Reading a minibinder's interface with a penicillinase repressor

The surface this binder covers is a mostly helical stretch of a penicillinase repressor from the Bacteroidota/Chlorobiota group, lined with phenylalanines, leucines and methionines and bordered by charged residues. No experimental measurements support what follows: structures and binding outcomes alike are computed predictions.

Target sequence: MKFNQSEEQIMKYLWKLDTAYMKDLVEEFPNPKPAYTTVATMVTRMIKKGYIGFTQRGSVREYYPKIRKADYFSGQLKTMMKDFFNNSAAQFGSFFAKKTELSVDQLEELKRMIEEEIAEKRKET

Starting binder, 86 residues: NEKEQKRKDYGIALKFADLMLRRPEMYDGEEVDEEEKRLARRLFRAKRRMERKMERGEEISEEEFSEVKRLVLKLLIKYLRRLRRR

A model of the two together, with the target as the first chain:
Amino acid sequence: MKFNQSEEQIMKYLWKLDTAYMKDLVEEFPNPKPAYTTVATMVTRMIKKGYIGFTQRGSVREYYPKIRKADYFSGQLKTMMKDFFNNSAAQFGSFFAKKTELSVDQLEELKRMIEEEIAEKRKET
Amino acid sequence: NEKEQKRKDYGIALKFADLMLRRPEMYDGEEVDEEEKRLARRLFRAKRRMERKMERGEEISEEEFSEVKRLVLKLLIKYLRRLRRR
Repeated sequence: MKFNQSEEQIMKYLWKLDTAYMKDLVEEFPNPKPAYTTVATMVTRMIKKGYIGFTQRGSVREYYPKIRKADYFSGQLKTMMKDFFNNSAAQFGSFFAKKTELSVDQLEELKRMIEEEIAEKRKET
Repeated sequence: NEKEQKRKDYGIALKFADLMLRRPEMYDGEEVDEEEKRLARRLFRAKRRMERKMERGEEISEEEFSEVKRLVLKLLIKYLRRLRRR
């Protein structure tokens, strides 16, 4: 799961607001603000992608994030570990630790934290 | 091909740099101390410089590459430690 730049911005506003009406979302943008319809179109697409949910409040929708902030970053890290390092903390460490002057303790802690972050629940075996 | 592998390696480091700079907490300022902000500004500048050189076909020095990697690691360690305290 990877957000484009506009999707990421909208998600950041939703994570800040927790729940929001469309007007609240538009207000979070810096000046000059985007058109209401531009934001609404993007939110509609993001609902179809499963990033955003809503509760119907009479004639208006109240939006909320379906992706937790921490899960988004963890998901990105997992994808990059898979794509570039074969889910291997050792390969990650070999790539990044070279000439970086980390202590042995820091490097071992980093590798352990990476392994835990990319680990999935063991169900089979 | 070593030339192609170096380009891939630079791209990997830049993708991790982008990940560290685009974290949601960097936008809100919550749970980000002054040291993290300073490291992020340094990483932003180092990332931009390296990207410009790659666009122009200029060589990336070992020191430039190592600096980006070092800053990514420092930020990642701080982030992961913060997650574990929860």

At the start, the binder's helix 1 lies against target F73, M80, F84, F85 and F95, while its helix 4 reaches target F92, F96, L110 and M113. Each trial changes the running best, initially this starting design, and is compared with it. Substitutions are always in the binder, and target residues are identified as such.

Could Y27L give the binder a tighter hold on the target? No, the predicted hold stays similar. In helix 2, tyrosine and leucine both rest against target K12, so the ring and hydroxyl seem to offer nothing that a smaller hydrophobic side chain cannot. The starting design remains the running best.

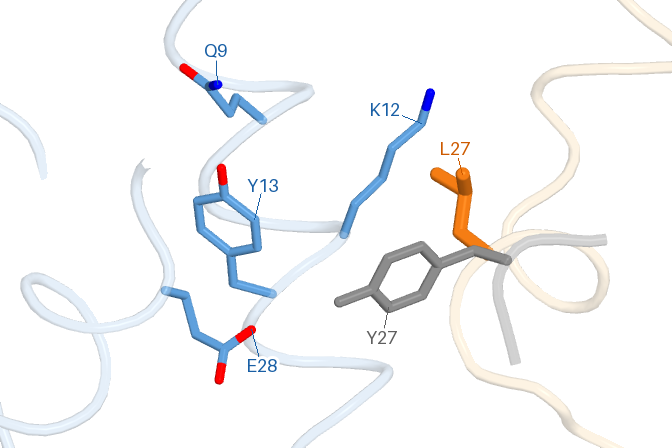
Y27L near target Q9, K12, Y13 and E28, with the old side chain gray, the new one orange and target residues blue. Only one of the repeated predictions is pictured each time, with dashes for its possible hydrogen bonds; some don't hold up in repeat predictions, and the text doesn't count them.

Is the pair K69N and L73E, both in helix 4, worth making? Probably not; binding is predicted to fall sharply. Binder K69 lies against target F95 and F96 and hydrogen-bonds to the F95 backbone. The shorter asparagine loses F95 entirely, touching target F96 and K99. Glutamate at 73 keeps target L102 and L110 but gives up F92 and F96. A charge among these oily side chains is probably costly, though either substitution could account for the fall. Neither is kept.

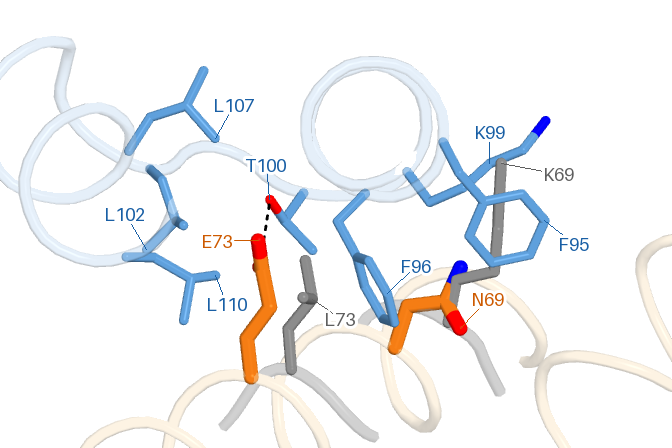
K69N and L73E among target F95, F96, K99, L102 and L110.

If R23F were adopted, would it be worth keeping? Yes, predicted binding improves. The arginine, in the loop after helix 1, leans on target F73, yet its replacement makes no consistent target contact in this model. Elsewhere, binder L83 gains target A70 and F73, while binder P24 and Y27 lose their contacts. The benefit may come from a shift in how the binder sits, but the contacts do not settle it. R23F joins the running best.

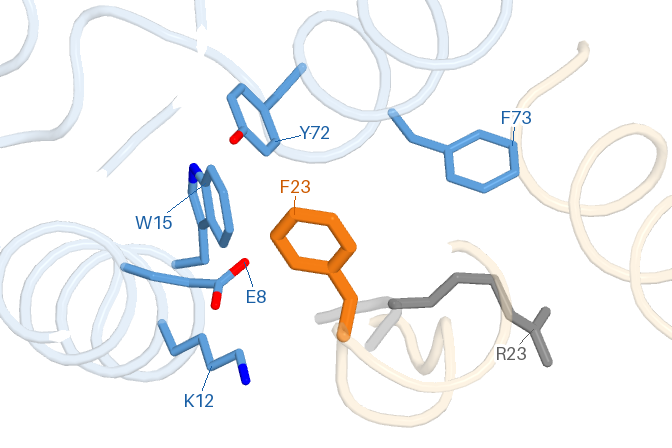
R23F with target E8, K12, W15, Y72 and F73.

Relative to the running best, is the variant with M26H, R82W and R86Q a tighter or a looser binder? Tighter, by prediction. In helix 4, R82 has no lasting target contact, whereas tryptophan lies against target K69 and A70. At the binder's tip, glutamine 86 trades a salt bridge with target E109 for contact with target A70. In helix 2, histidine 26 only grazes target K69, which methionine packs against. The broad tryptophan ring is a plausible source of the gain, but this trial cannot separate the three. All are carried forward.

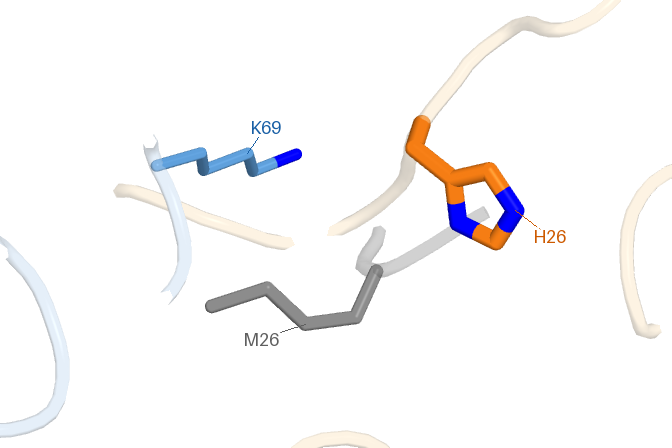
M26H beside target K69, with the old binder laid onto the new pose.

Could F65L with L76F tighten the hold? No, the modelled hold is looser. In helix 4, position 65 loses its faint contact with target F95. Phenylalanine 76 keeps leucine's partners, target L77, F92 and L110, and adds I114. Meanwhile, binder R22 and E25 lose hydrogen bonds to the target. The larger ring may nudge the binder out of position, although F65L could equally be responsible. Both are dropped.

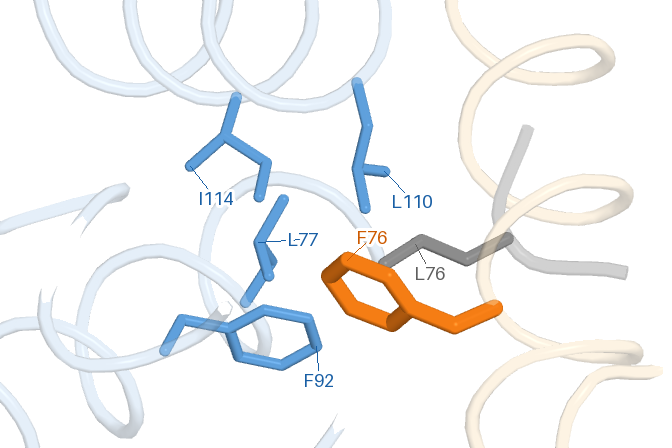
L76F among target L77, F92, L110 and I114.

What about D9N and F16R in helix 1: are they worth it? Probably not; a large loss of binding is predicted. The variant cannot be placed on the target with confidence, so its contacts are unknown. Beforehand, D9 touches target F95, and F16 nestles among target M80, F85, F92 and F96. Forcing a charged arginine into that cluster is the likelier cause, though it is not tested alone. The running best stands.

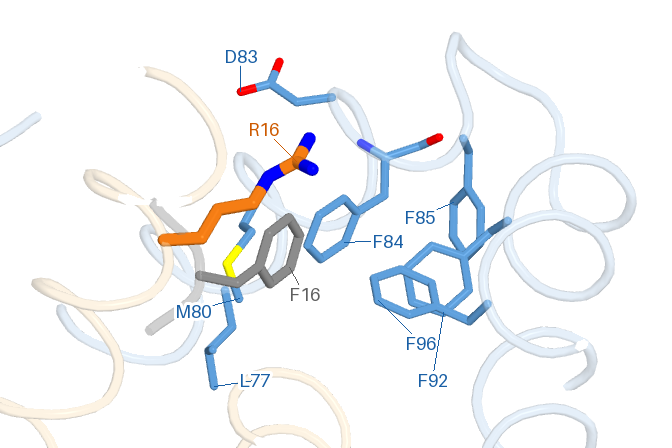
F16R with target L77, M80, F84, F85, F92 and F96.

If K15L and L73I were adopted, would they earn their place? Yes, computed binding improves. Position 15 in helix 1 stays against target F84, now offering the ring a wholly nonpolar neighbor. Isoleucine 73 keeps target F96, L102 and L110 but lets go of F92. Binder Y79 also gains a hydrogen bond to the backbone of target F73. Both new side chains suit hydrophobic surroundings, and the credit cannot be divided. Both enter the running best.

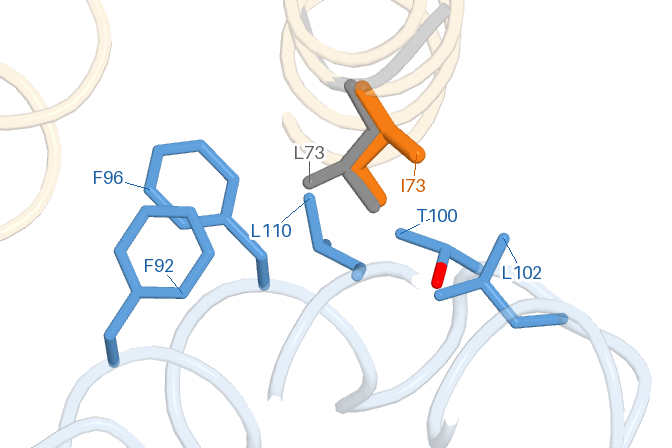
L73I with target F92, F96, T100, L102 and L110.

Does the variant with L19N, K69F and Y79F bind more tightly or more loosely than the running best? Far more loosely, in the prediction. In helix 1, L19 spans target F73, Q76, L77 and M80; the polar asparagine retains only M80. Phenylalanine 69 still touches target F95 and F96, but cannot make the lysine's hydrogen bonds, which by now reach the backbones of target F95 and K98. Phenylalanine 79 in helix 4 keeps its packing and loses its hydrogen bond to target F73. Any of these losses could contribute, and the set is discarded.

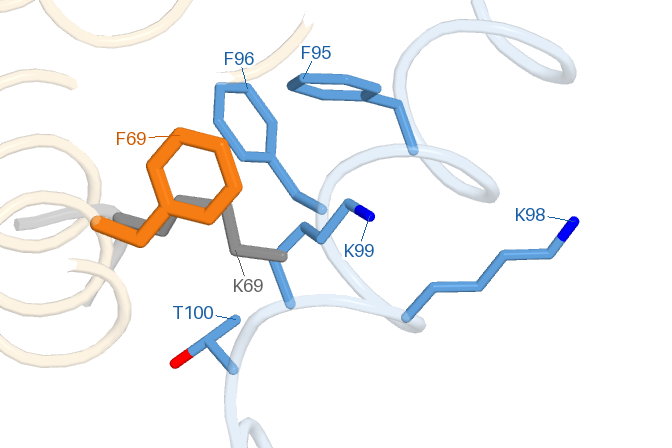
K69F beside target F95, F96, K98, K99 and T100.

Could F23L with F65Y give a firmer grip? No, a weaker one is expected. In the running best, binder F23 now rests on target F73, and leucine does too. Tyrosine 65 only brushes target F95, where phenylalanine packs, and binder K69 also loses its packing against that ring. The added hydroxyl may fit poorly, but the two effects are entangled. Neither substitution stays.

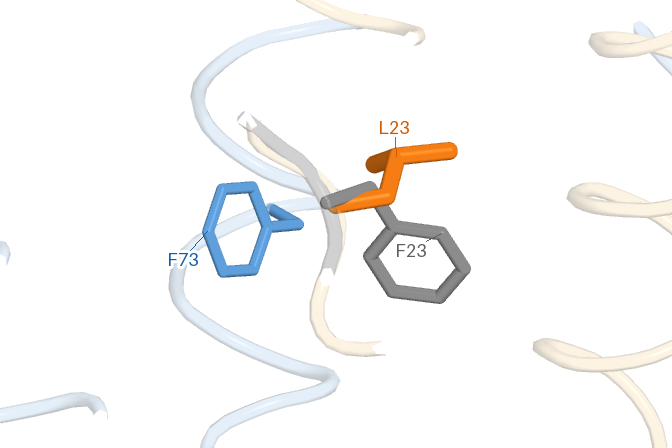
F23L beside target F73.

Is F23L worth making by itself? Probably not; binding is predicted to decline. Leucine again touches target F73, and binder Y79 gains a hydrogen bond to the backbone of target S74, so no lost contact explains the result. A flat aromatic ring may simply fit this spot better than a branched chain. The previous trial's decline therefore need not involve F65Y. F23 stays.

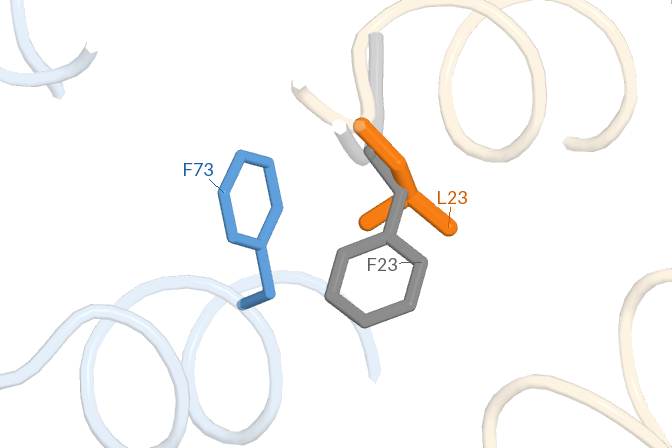
The single substitution F23L next to target F73.

If K69L were adopted, would it be worth keeping? No, modelled binding falls. Leucine preserves the packing against target F95 and F96 and exchanges target T100 for K99, but both backbone hydrogen bonds disappear. Binder I12, E62 and L80 each lose a contact too. Lysine seems to do two jobs, laying its carbon chain along the rings and offering its amine to backbone carbonyls, and leucine can do only the first. K69 is retained.

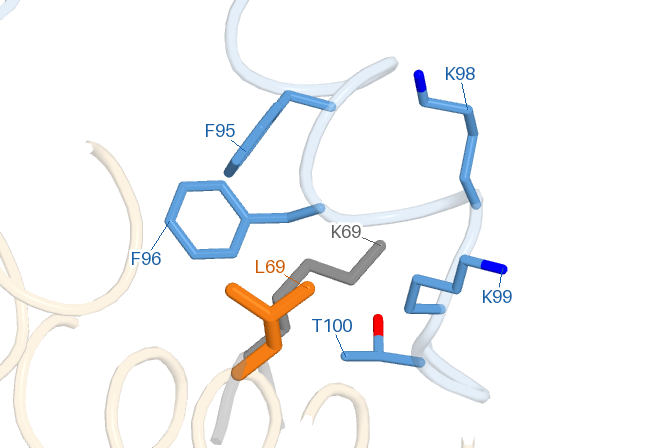
K69L with target F95, F96, K98, K99 and T100.

Relative to the running best, is the W82R variant tighter or looser? Looser, as computed. Restoring arginine removes this position's contacts with target K69 and A70, and binder F23 and Y79 lose interactions with target F73. Tryptophan can cover the lysine's carbon chain and the small alanine, whereas arginine may be discouraged by the nearby positive charge. This lone reversal supports a real contribution from W82, which is kept.

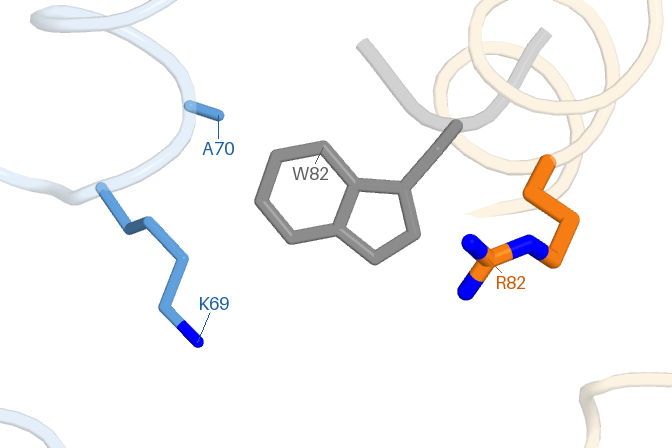
W82R beside target K69 and A70.

Could F23Q with K69A strengthen the hold? No, the predicted hold is weaker. Glutamine 23 still meets target F73, but with a polar side chain instead of a ring. Alanine 69 touches target F96 and K99 while losing F95 and both hydrogen bonds. The result agrees with the single substitutions at these positions, without showing which matters more. Both are set aside.

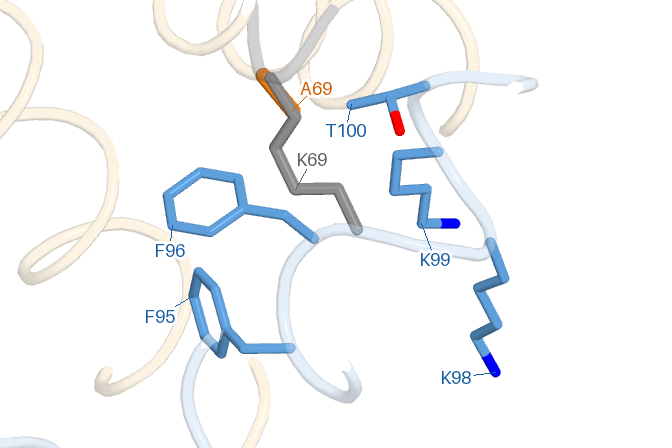
K69A with target F95, F96, K98, K99 and T100.

Are Y79F and R81K, both in helix 4, worth it? Probably, yes; a gain in binding is predicted. Phenylalanine 79 keeps target F73 and L77 but gives up the hydrogen bond to the F73 backbone. Lysine 81 loses arginine's salt bridge with target E109 and only skims target E109 and M113. The contacts do not explain the gain, though they suggest these polar links are dispensable. Y79F also seems unlikely to have driven the large loss alongside L19N and K69F. Both substitutions are carried forward.

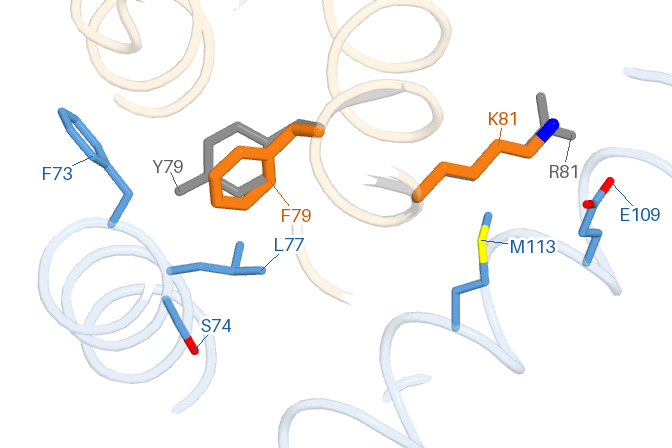
Y79F and R81K with target F73, S74, L77, E109 and M113.

If E62I, K69E and V72A were adopted in helix 4, would they be worth keeping? No, predicted binding drops steeply. No reliable bound arrangement emerges, so only the old contacts are known: E62 meets target K99, V72 meets target F96, and K69 bonds to the target backbone. Glutamate cannot donate those hydrogen bonds, and alanine would cover less of F96, but the causes cannot be separated. None is kept.

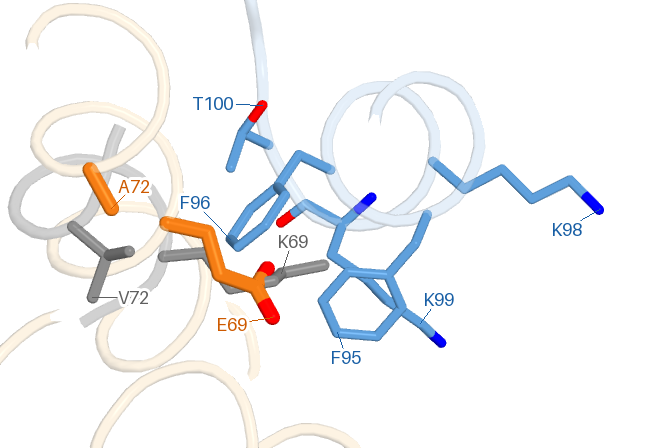
K69E and V72A with target F95, F96, K98, K99 and T100.

Compared with the running best, does the variant with I12W and E25D bind more tightly or more loosely? Much more loosely, according to the model. In helix 1, tryptophan meets the same target F84, F85 and F95 as isoleucine, though its bulk may crowd them. In helix 2, the shorter aspartate loses glutamate's salt bridge with target K69, and binder R70 loses one with target E101. Crowding, lost charge pairing or both could be responsible. The pair is dropped.

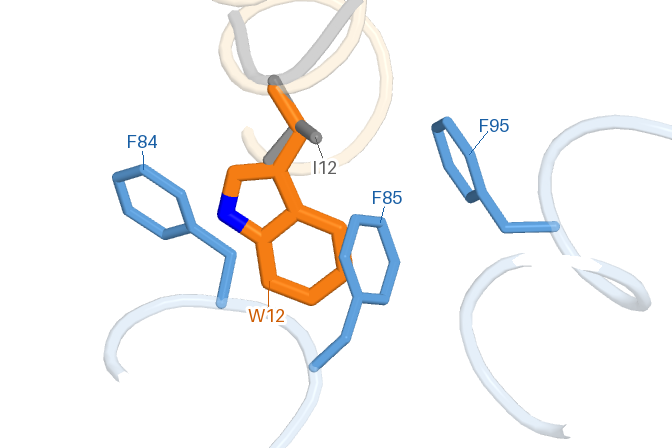
I12W among target F84, F85 and F95.

The best design overall carries K15L, R23F, M26H, L73I, Y79F, R81K, R82W and R86Q. It is predicted to bind far better than the start, with a confidently modelled interface.

Final binder: NEKEQKRKDYGIALLFADLMLRFPEHYDGEEVDEEEKRLARRLFRAKRRMERKMERGEEISEEEFSEVKRLVIKLLIKFLKWLRRQ

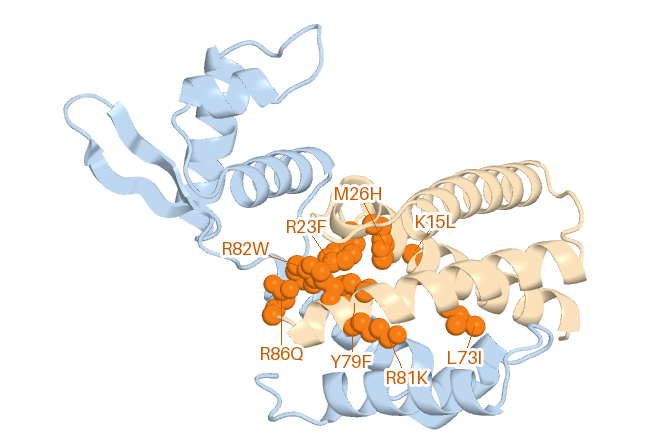
The whole final complex, with the target pale blue, the binder pale orange and side chains that differ from the start as orange spheres.

The predictions favor a hydrophobic core fitted to the target's aromatic surface. In helix 1, binder I12, L15 and F16 cover target F84, F85, F92, F95 and F96, with L19 against target F73, L77 and M80. In helix 4, binder V72, I73, L76 and L80 extend that cover from target F96 to L110, M113 and I114, and F79 meets target F73 and L77. Single substitutions give the clearest preferences: phenylalanine at binder 23 beside target F73, tryptophan at 82 over target K69 and A70, and lysine at 69, where it can both pack and donate hydrogen bonds to the target backbone.

The predictions also argue against charged or polar side chains at binder 16, 19 and 73, larger rings at 12 and 76, and a shorter acid at 25, although each warning comes from a combined change. Position 27 accepts leucine as readily as tyrosine, and salt bridges to target E109 appear expendable. What the models favor is well-fitted nonpolar packing, with the lysine's backbone hydrogen bonds preserved at its edge.